The target is a C-type lectin domain-containing protein from a percomorph fish, possibly just one domain of it. Its binding site consists mostly of loops, with a few strand and helix residues. The binder is a 113-residue nanobody, numbered sequentially rather than by an antibody scheme.

Target: MILLLFLFSLALGAPSESPSDGNEVTLQCDDHRVKLLRGSCPPFWYSFNGRCYKYVATHMSWADAELYCVSQRANLVSIHSREEEEFVKSLIKNFDHAQRYTWIGLSDLHKEGRWMWSDGCAVSFTHWNAGEPNNGLGGKTEHCVHSIGDLNKWNDQQCSLNLPSVCATRINCP

Starting nanobody: DVQLQASGGGSVQAGGSLRLSCVASQNISDFDETGWYRQVPGSQRERVALIIEDQLLYAGSVEGRFTISRDNAKNSIYLQMNNLKPEDSAVYYCRAMGKGEYWGQGTQVTVSS

This is the structural model for those sequences.
Amino acid sequence: MILLLFLFSLALGAPSESPSDGNEVTLQCDDHRVKLLRGSCPPFWYSFNGRCYKYVATHMSWADAELYCVSQRANLVSIHSREEEEFVKSLIKNFDHAQRYTWIGLSDLHKEGRWMWSDGCAVSFTHWNAGEPNNGLGGKTEHCVHSIGDLNKWNDQQCSLNLPSVCATRINCP
Amino acid sequence: DVQLQASGGGSVQAGGSLRLSCVASQNISDFDETGWYRQVPGSQRERVALIIEDQLLYAGSVEGRFTISRDNAKNSIYLQMNNLKPEDSAVYYCRAMGKGEYWGQGTQVTVSS
Repeated sequence: MILLLFLFSLALGAPSESPSDGNEVTLQCDDHRVKLLRGSCPPFWYSFNGRCYKYVATHMSWADAELYCVSQRANLVSIHSREEEEFVKSLIKNFDHAQRYTWIGLSDLHKEGRWMWSDGCAVSFTHWNAGEPNNGLGGKTEHCVHSIGDLNKWNDQQCSLNLPSVCATRINCP
Repeated sequence: DVQLQASGGGSVQAGGSLRLSCVASQNISDFDETGWYRQVPGSQRERVALIIEDQLLYAGSVEGRFTISRDNAKNSIYLQMNNLKPEDSAVYYCRAMGKGEYWGQGTQVTVSS
């Protein structure tokens, strides 16, 4: 639905056709209903547990995606629980039914093996795909993390790869 | 289920070339990621070259010497390996990632000095 909102806003100039109060996007994905609520978040940002999130469809490097989120007074998303991860997956699926690779805010750019969220929160929850992070023999060039949407897991990757991303507003870290 | 068949390995002298092929039993364009990994005995598999959303990524040790490509009509991915070095000797595996993870059976590359 939000993809339709963005397309309508850019191509047609019309507001969302959501059947709710105009602040909701409802998707039917597989056997689950997904409902994205704006709440008190700005337009095209969606609420989960007092935090606002935005899917950014533009394919950018990890660094450019982080800078875009910062320009929006946010960071690439940090994920602190399985419930938050499920919400982020639902957000991605709302805008990309194929659930292609999507940047999140985790990296070890400062020191190999030392994973840090770009928003400064401590890293306590992780959901690595089996065998990740793999520290390949290619000089450890995979310092940035994206979701693997259909597996609901994370993979480290070269930071120069252009992917969509999720921004999230800053919070008091859990 | 998805099957991947790797081929094209062999023995060459240092400085030589080989081209690896991997044929998929399903439409290769349905995968989010396809590429090549390699493994020497006693080591973990390492990434060599990947195709993700038409973007090409290479390990630093092979950049400028190896070229990955895809032919959707033949459901195939290829690895052109030029200026081969003894340290390129390994079993090479193709991989496809999408709604699951699939590996080819591997093909041996041996580069002699």

All structures and effects on binding here are computed predictions, not measurements. Each mutant is made from, and compared with, the best design so far, called the reference.

With p.Leu57Met, the binder likely ranks above the starting design. In CDR2, Leu57 rests against target Leu161; methionine keeps that contact and adds target Gln158, plausibly through its longer, flexible side chain. This mutant becomes the reference.

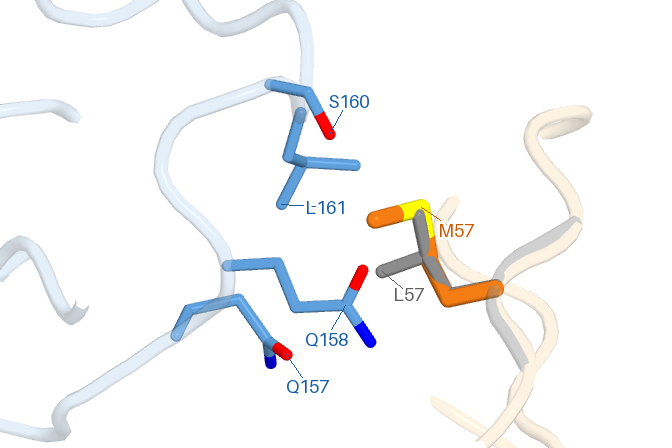
p.Leu57Met near target Gln158 and Leu161, with the old side chain gray, the new one orange and target residues blue. Dashes in these pictures mark polar contacts in a single prediction; the description keeps to bonds found in a majority of the models.

Relative to the reference, p.Ile52Thr makes the predicted interaction much weaker. Ile52 of CDR2 sits against target Tyr101 and Leu161, whereas the mutant cannot be placed reliably. Threonine, smaller and more polar, probably fits this hydrophobic surface poorly.

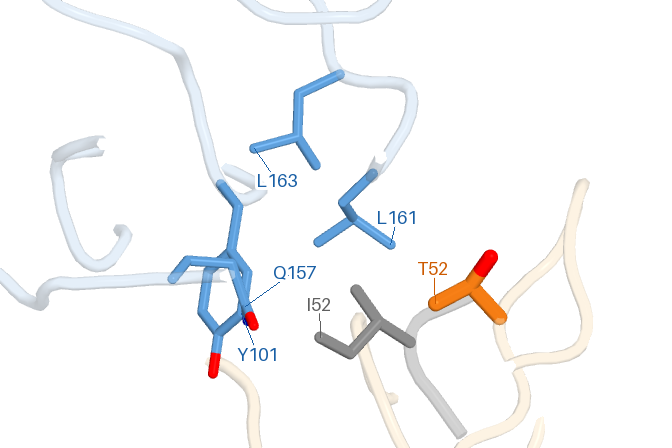
p.Ile52Thr with target Tyr101 and Leu161.

According to the prediction, p.Asp32Leu binds about as well as the reference. In CDR1, Asp32 touches target Tyr101, and leucine also reaches target Arg100. The extra contact brings no clear gain, and the reference stands.

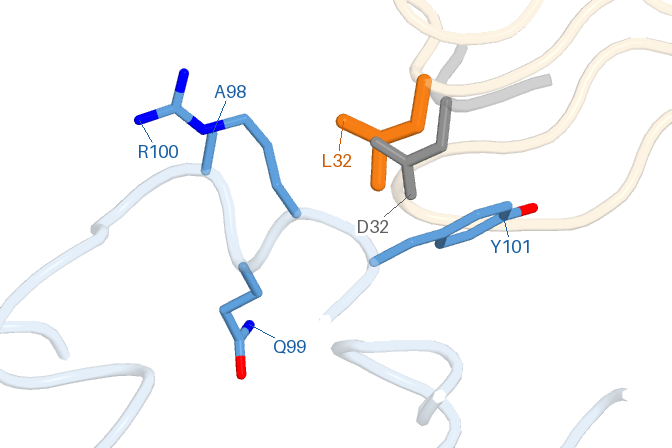
p.Asp32Leu with target Arg100 and Tyr101.

The triple mutant p.Asp32Leu/p.Ala59Trp/p.Met97His is classed as reducing predicted affinity. Residue 32 shifts from target Tyr101 to Arg100. In CDR2, residue 59 leaves target Leu137 to hydrogen-bond with Glu142 and lie against Gln157. In CDR3, residue 97 trades target Ile148 and Leu151 for a hydrogen bond and packing with Tyr101. Lost hydrophobic contact may contribute, but no single replacement can be blamed.

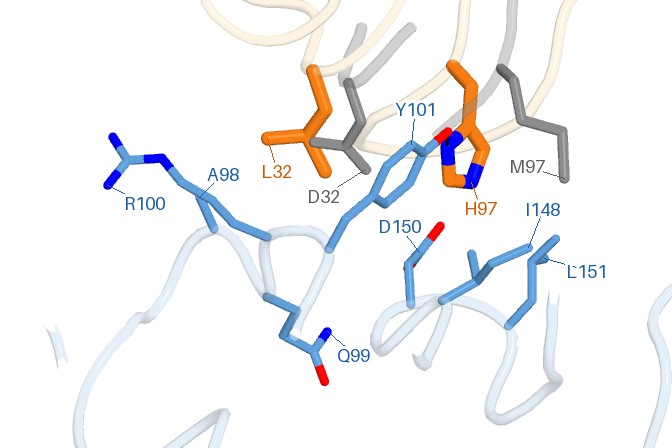
p.Asp32Leu and p.Met97His with target Arg100, Tyr101, Ile148 and Leu151.

With p.Glu53Ile, the binder likely falls far below the reference. Glu53 of CDR2 hydrogen-bonds to target His59 and lies along target Arg100. Isoleucine cannot form that bond, which may be why no dependable binding arrangement emerges.

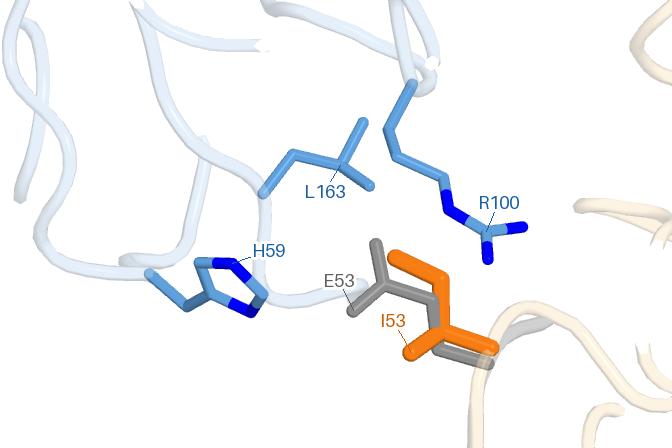
p.Glu53Ile with target His59 and Arg100.

The modelled interaction is neither stronger nor weaker with p.Asp32Gln. Glutamine keeps the contact with target Tyr101, bonds to its backbone and reaches target Arg100, which also forms a salt bridge with binder Glu53. These additions do not register in the outcome, and the replacement is dropped.

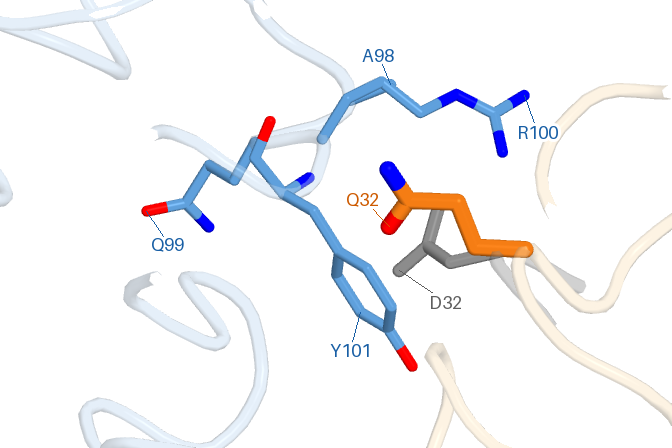
p.Asp32Gln with target Arg100 and Tyr101.

The p.Gln55Asn/p.Met57Phe/p.Tyr58Gln mutant is predicted to bind far worse than the reference. Before this CDR2 change, Gln55 touches target Leu161 and hydrogen-bonds to target Asn162, Met57 covers target Gln158 and Leu161, and Tyr58 grazes Gln158. Afterwards the binder's placement is uncertain. A shorter amide at 55 or a rigid ring at 57 could spoil the fit, but their effects are not separated.

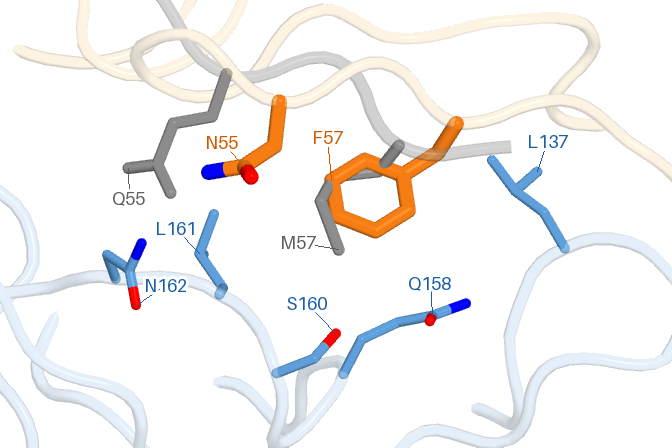
p.Gln55Asn and p.Met57Phe with target Gln158, Leu161 and Asn162.

The prediction classes p.Asp32Trp as affinity-neutral. The large ring extends the contact from target Tyr101 to Ala98 and Arg100. Elsewhere, binder Arg47 gains target Asn134 and Gly136, while binder Met97 loses target Ile148. Position 32 appears to tolerate very different side chains, and the reference is unchanged.

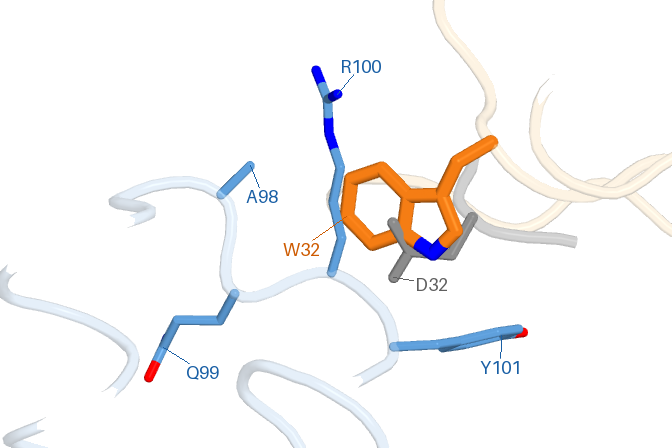
p.Asp32Trp with target Ala98, Arg100 and Tyr101.

With p.Glu33His, the binder is expected to rank well below the reference. Glu33 of CDR1 lies against target Tyr101 and hydrogen-bonds to it; with histidine, no convincing complex forms in the model. The ring probably cannot reproduce the reach and geometry of the carboxylate.

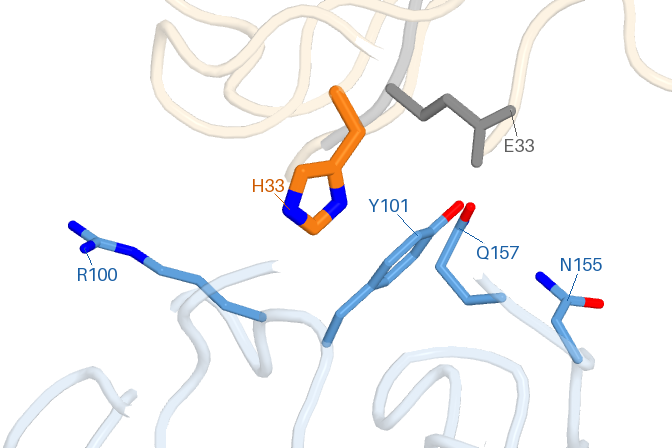
p.Glu33His with target Arg100 and Tyr101.

Relative to the reference, p.Arg95Gln greatly weakens the computed interaction. Arg95, at the base of CDR3, only brushes target Asn129, and glutamine makes no lasting target contact. So small a contact does not explain the loss; arginine may instead support the binder's own structure.

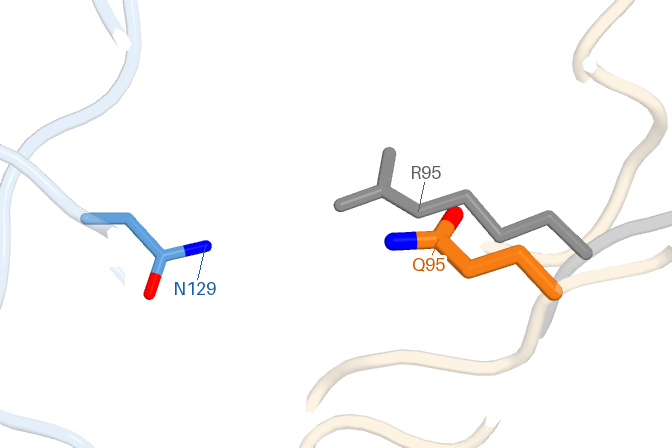
p.Arg95Gln with target Asn129.

According to the prediction, p.Ile52Leu binds much worse than the reference. Where isoleucine meets target Tyr101 and Leu161, leucine yields no trustworthy placement. It matches isoleucine in size and hydrophobicity, so together with the threonine result this suggests a need for both nonpolar bulk and a particular shape.

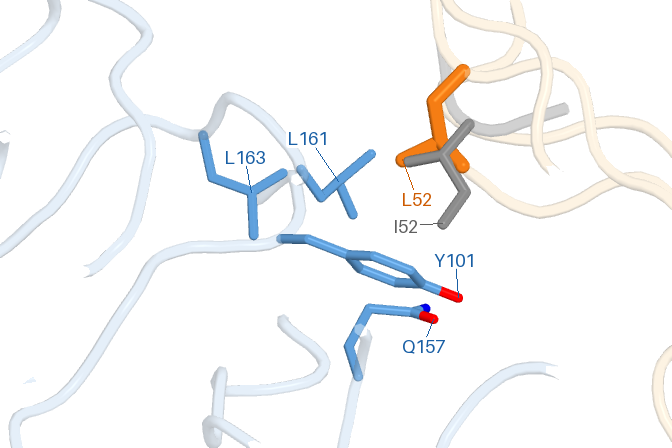
p.Ile52Leu with target Tyr101 and Leu161.

The p.Tyr58Thr mutant is classed as neutral for predicted affinity. Tyr58 grazes target Gln158, and threonine lightly touches target Leu137, Lys140 and Gln158. Binder Arg47 and Leu50 gain contacts with target Gly136 and Leu137, respectively. The aromatic ring seems dispensable, but the replacement is not kept.

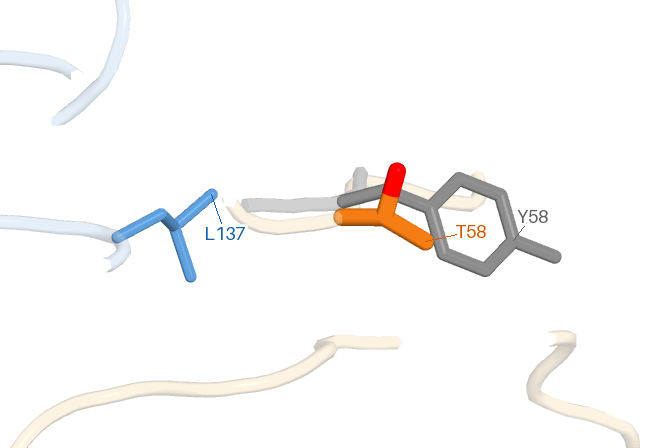
p.Tyr58Thr with target Leu137.

With p.Glu53Gly, the binder likely ranks far beneath the reference. Glycine has no side chain to offer target His59 or Arg100, and the binding arrangement becomes uncertain. As with isoleucine, the missing carboxylate is a plausible cause.

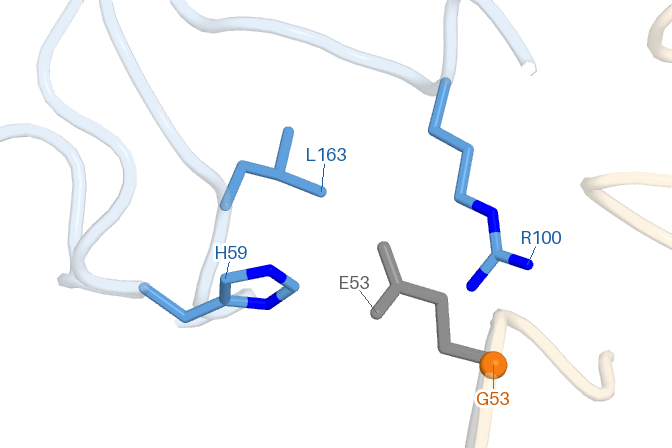
p.Glu53Gly with target His59 and Arg100.

Relative to the reference, p.Asp32Leu/p.Ala59Trp/p.Gly98His strengthens the predicted interaction. Leu32 adds target Arg100 while keeping Tyr101. Trp59 gives up alanine's contact with target Leu137, hydrogen-bonds to target Glu142 and lies against Gln157 and Gln158. In CDR3, Gly98 skims target Asp150 and His98 has no stable target contact, though the backbone of binder Lys99 now bonds to Asp150.

The earlier triple mutant shares the first two replacements, so the choice of CDR3 replacement appears to matter, but the gain cannot be assigned to one residue. All three enter the reference.

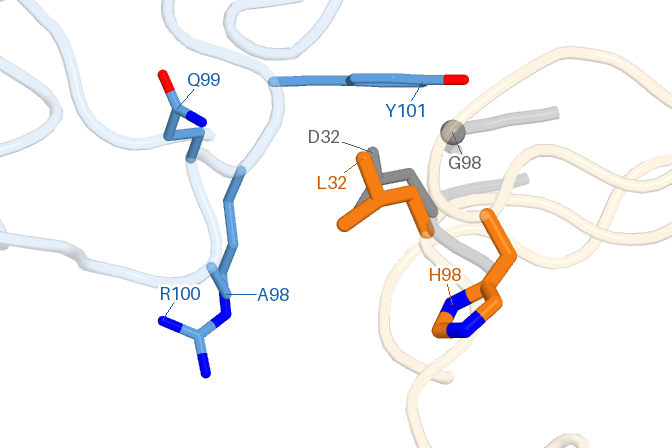
p.Asp32Leu and p.Gly98His, shown with target Arg100 and Tyr101.

The model has p.Glu53Val binding far worse than the reference. Glutamate here makes a hydrogen bond to target His59 and a salt bridge with target Arg100, while valine only grazes Arg100. All three replacements at this position remove the acid, pointing to these polar interactions as important.

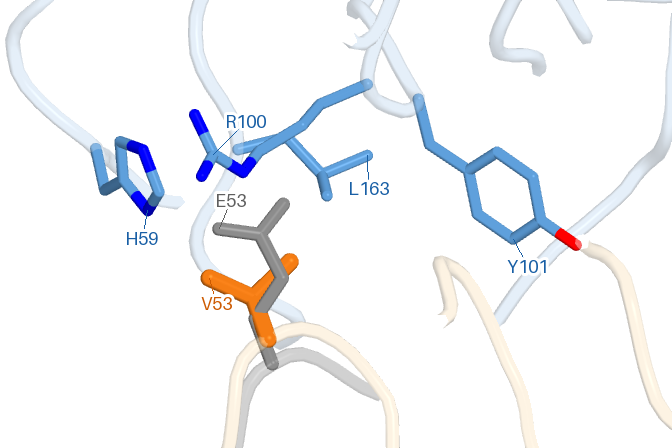
p.Glu53Val with target His59 and Arg100.

The p.Gly100Pro mutant is classed as lowering predicted affinity. Gly100 of CDR3 lightly touches target Asp150 and Leu151, and proline holds no consistent contact. Binder Lys99 now leans on Asp150 but loses its backbone hydrogen bond to it. Proline's rigid backbone may distort the loop.

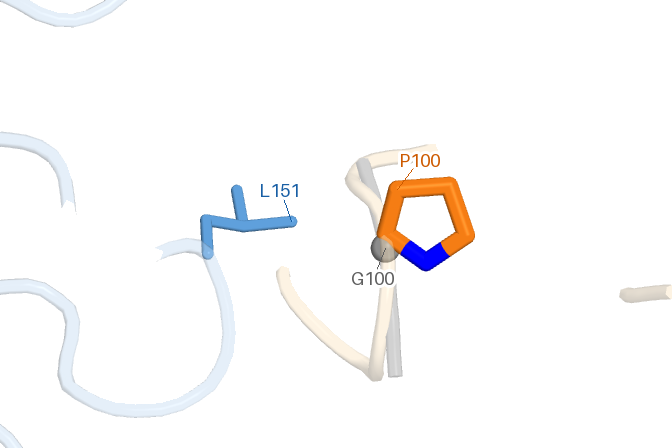
p.Gly100Pro with target Leu151.

With p.Met97His, the binder likely ranks above the reference. Met97 touches only target Leu151. Histidine keeps that contact, adds target Tyr101, Ile148 and Asp150, and hydrogen-bonds to Tyr101 and Asp150, so its polar ring seems suited to this mixed surface. Binder Glu101 also gains a hydrogen bond to target Asn129 and contact with Leu151.

This mutant becomes the reference. It differs from the first triple mutant only by His98, suggesting that the neighboring residue influences how His97 sits.

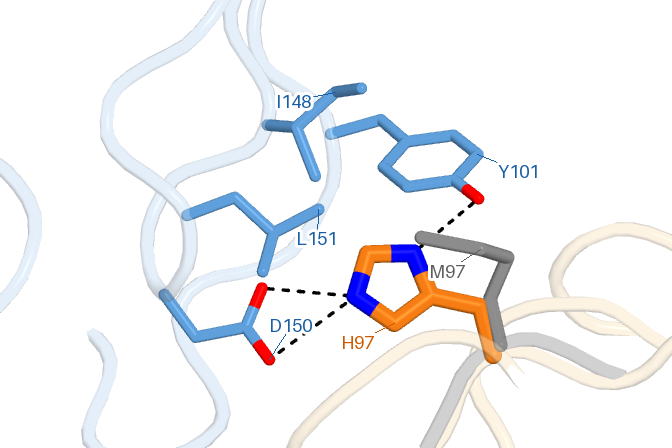
p.Met97His with target Tyr101, Ile148, Asp150 and Leu151.

Relative to the reference, p.Lys99Arg leaves the predicted interaction about the same. Both CDR3 side chains are positive, and both make only glancing contact with target Asp150. Lysine stays.

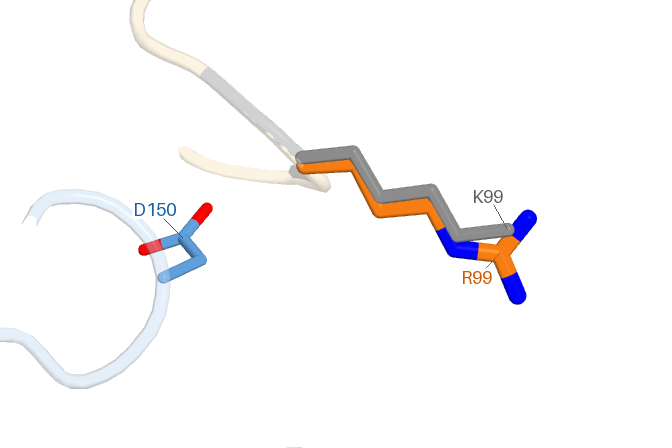
p.Lys99Arg with target Asp150.

The best design overall carries p.Asp32Leu/p.Leu57Met/p.Ala59Trp/p.Met97His/p.Gly98His. It is predicted to bind far better than the starting nanobody, with a confidently modelled interface.

Final nanobody: DVQLQASGGGSVQAGGSLRLSCVASQNISDFLETGWYRQVPGSQRERVALIIEDQLMYWGSVEGRFTISRDNAKNSIYLQMNNLKPEDSAVYYCRAHHKGEYWGQGTQVTVSS

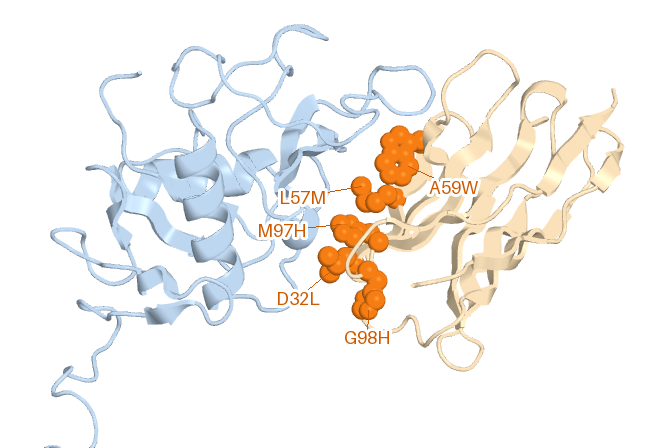
The final complex, with the target pale blue, the binder pale orange and side chains that differ from the start as orange spheres.

Against this target, the predictions favor a close fit around its Tyr101 and Leu161, supported by well-placed polar groups. On the binder, that means isoleucine at 52 against both residues, glutamate at 33 for Tyr101, glutamate at 53 for target His59 and Arg100, and methionine at 57 over target Gln158 and Leu161. Histidine at 97, bridging target Tyr101 and Asp150, is favored alongside His98. Trp59 and His98 are supported only in combination with other replacements.

Binder Arg95 is worth keeping despite its slight contact. Framework Arg47, never replaced, forms salt bridges with target Glu132 and Glu142, and binder Gln55 bonds to target Asn162. Binder positions 32, 58 and 99 tolerate the single replacements tried, with no clear gain. The predictions disfavor removing either key glutamate, reshaping Ile52 even conservatively, changing 55, 57 and 58 together as tried, and putting proline at binder position 100.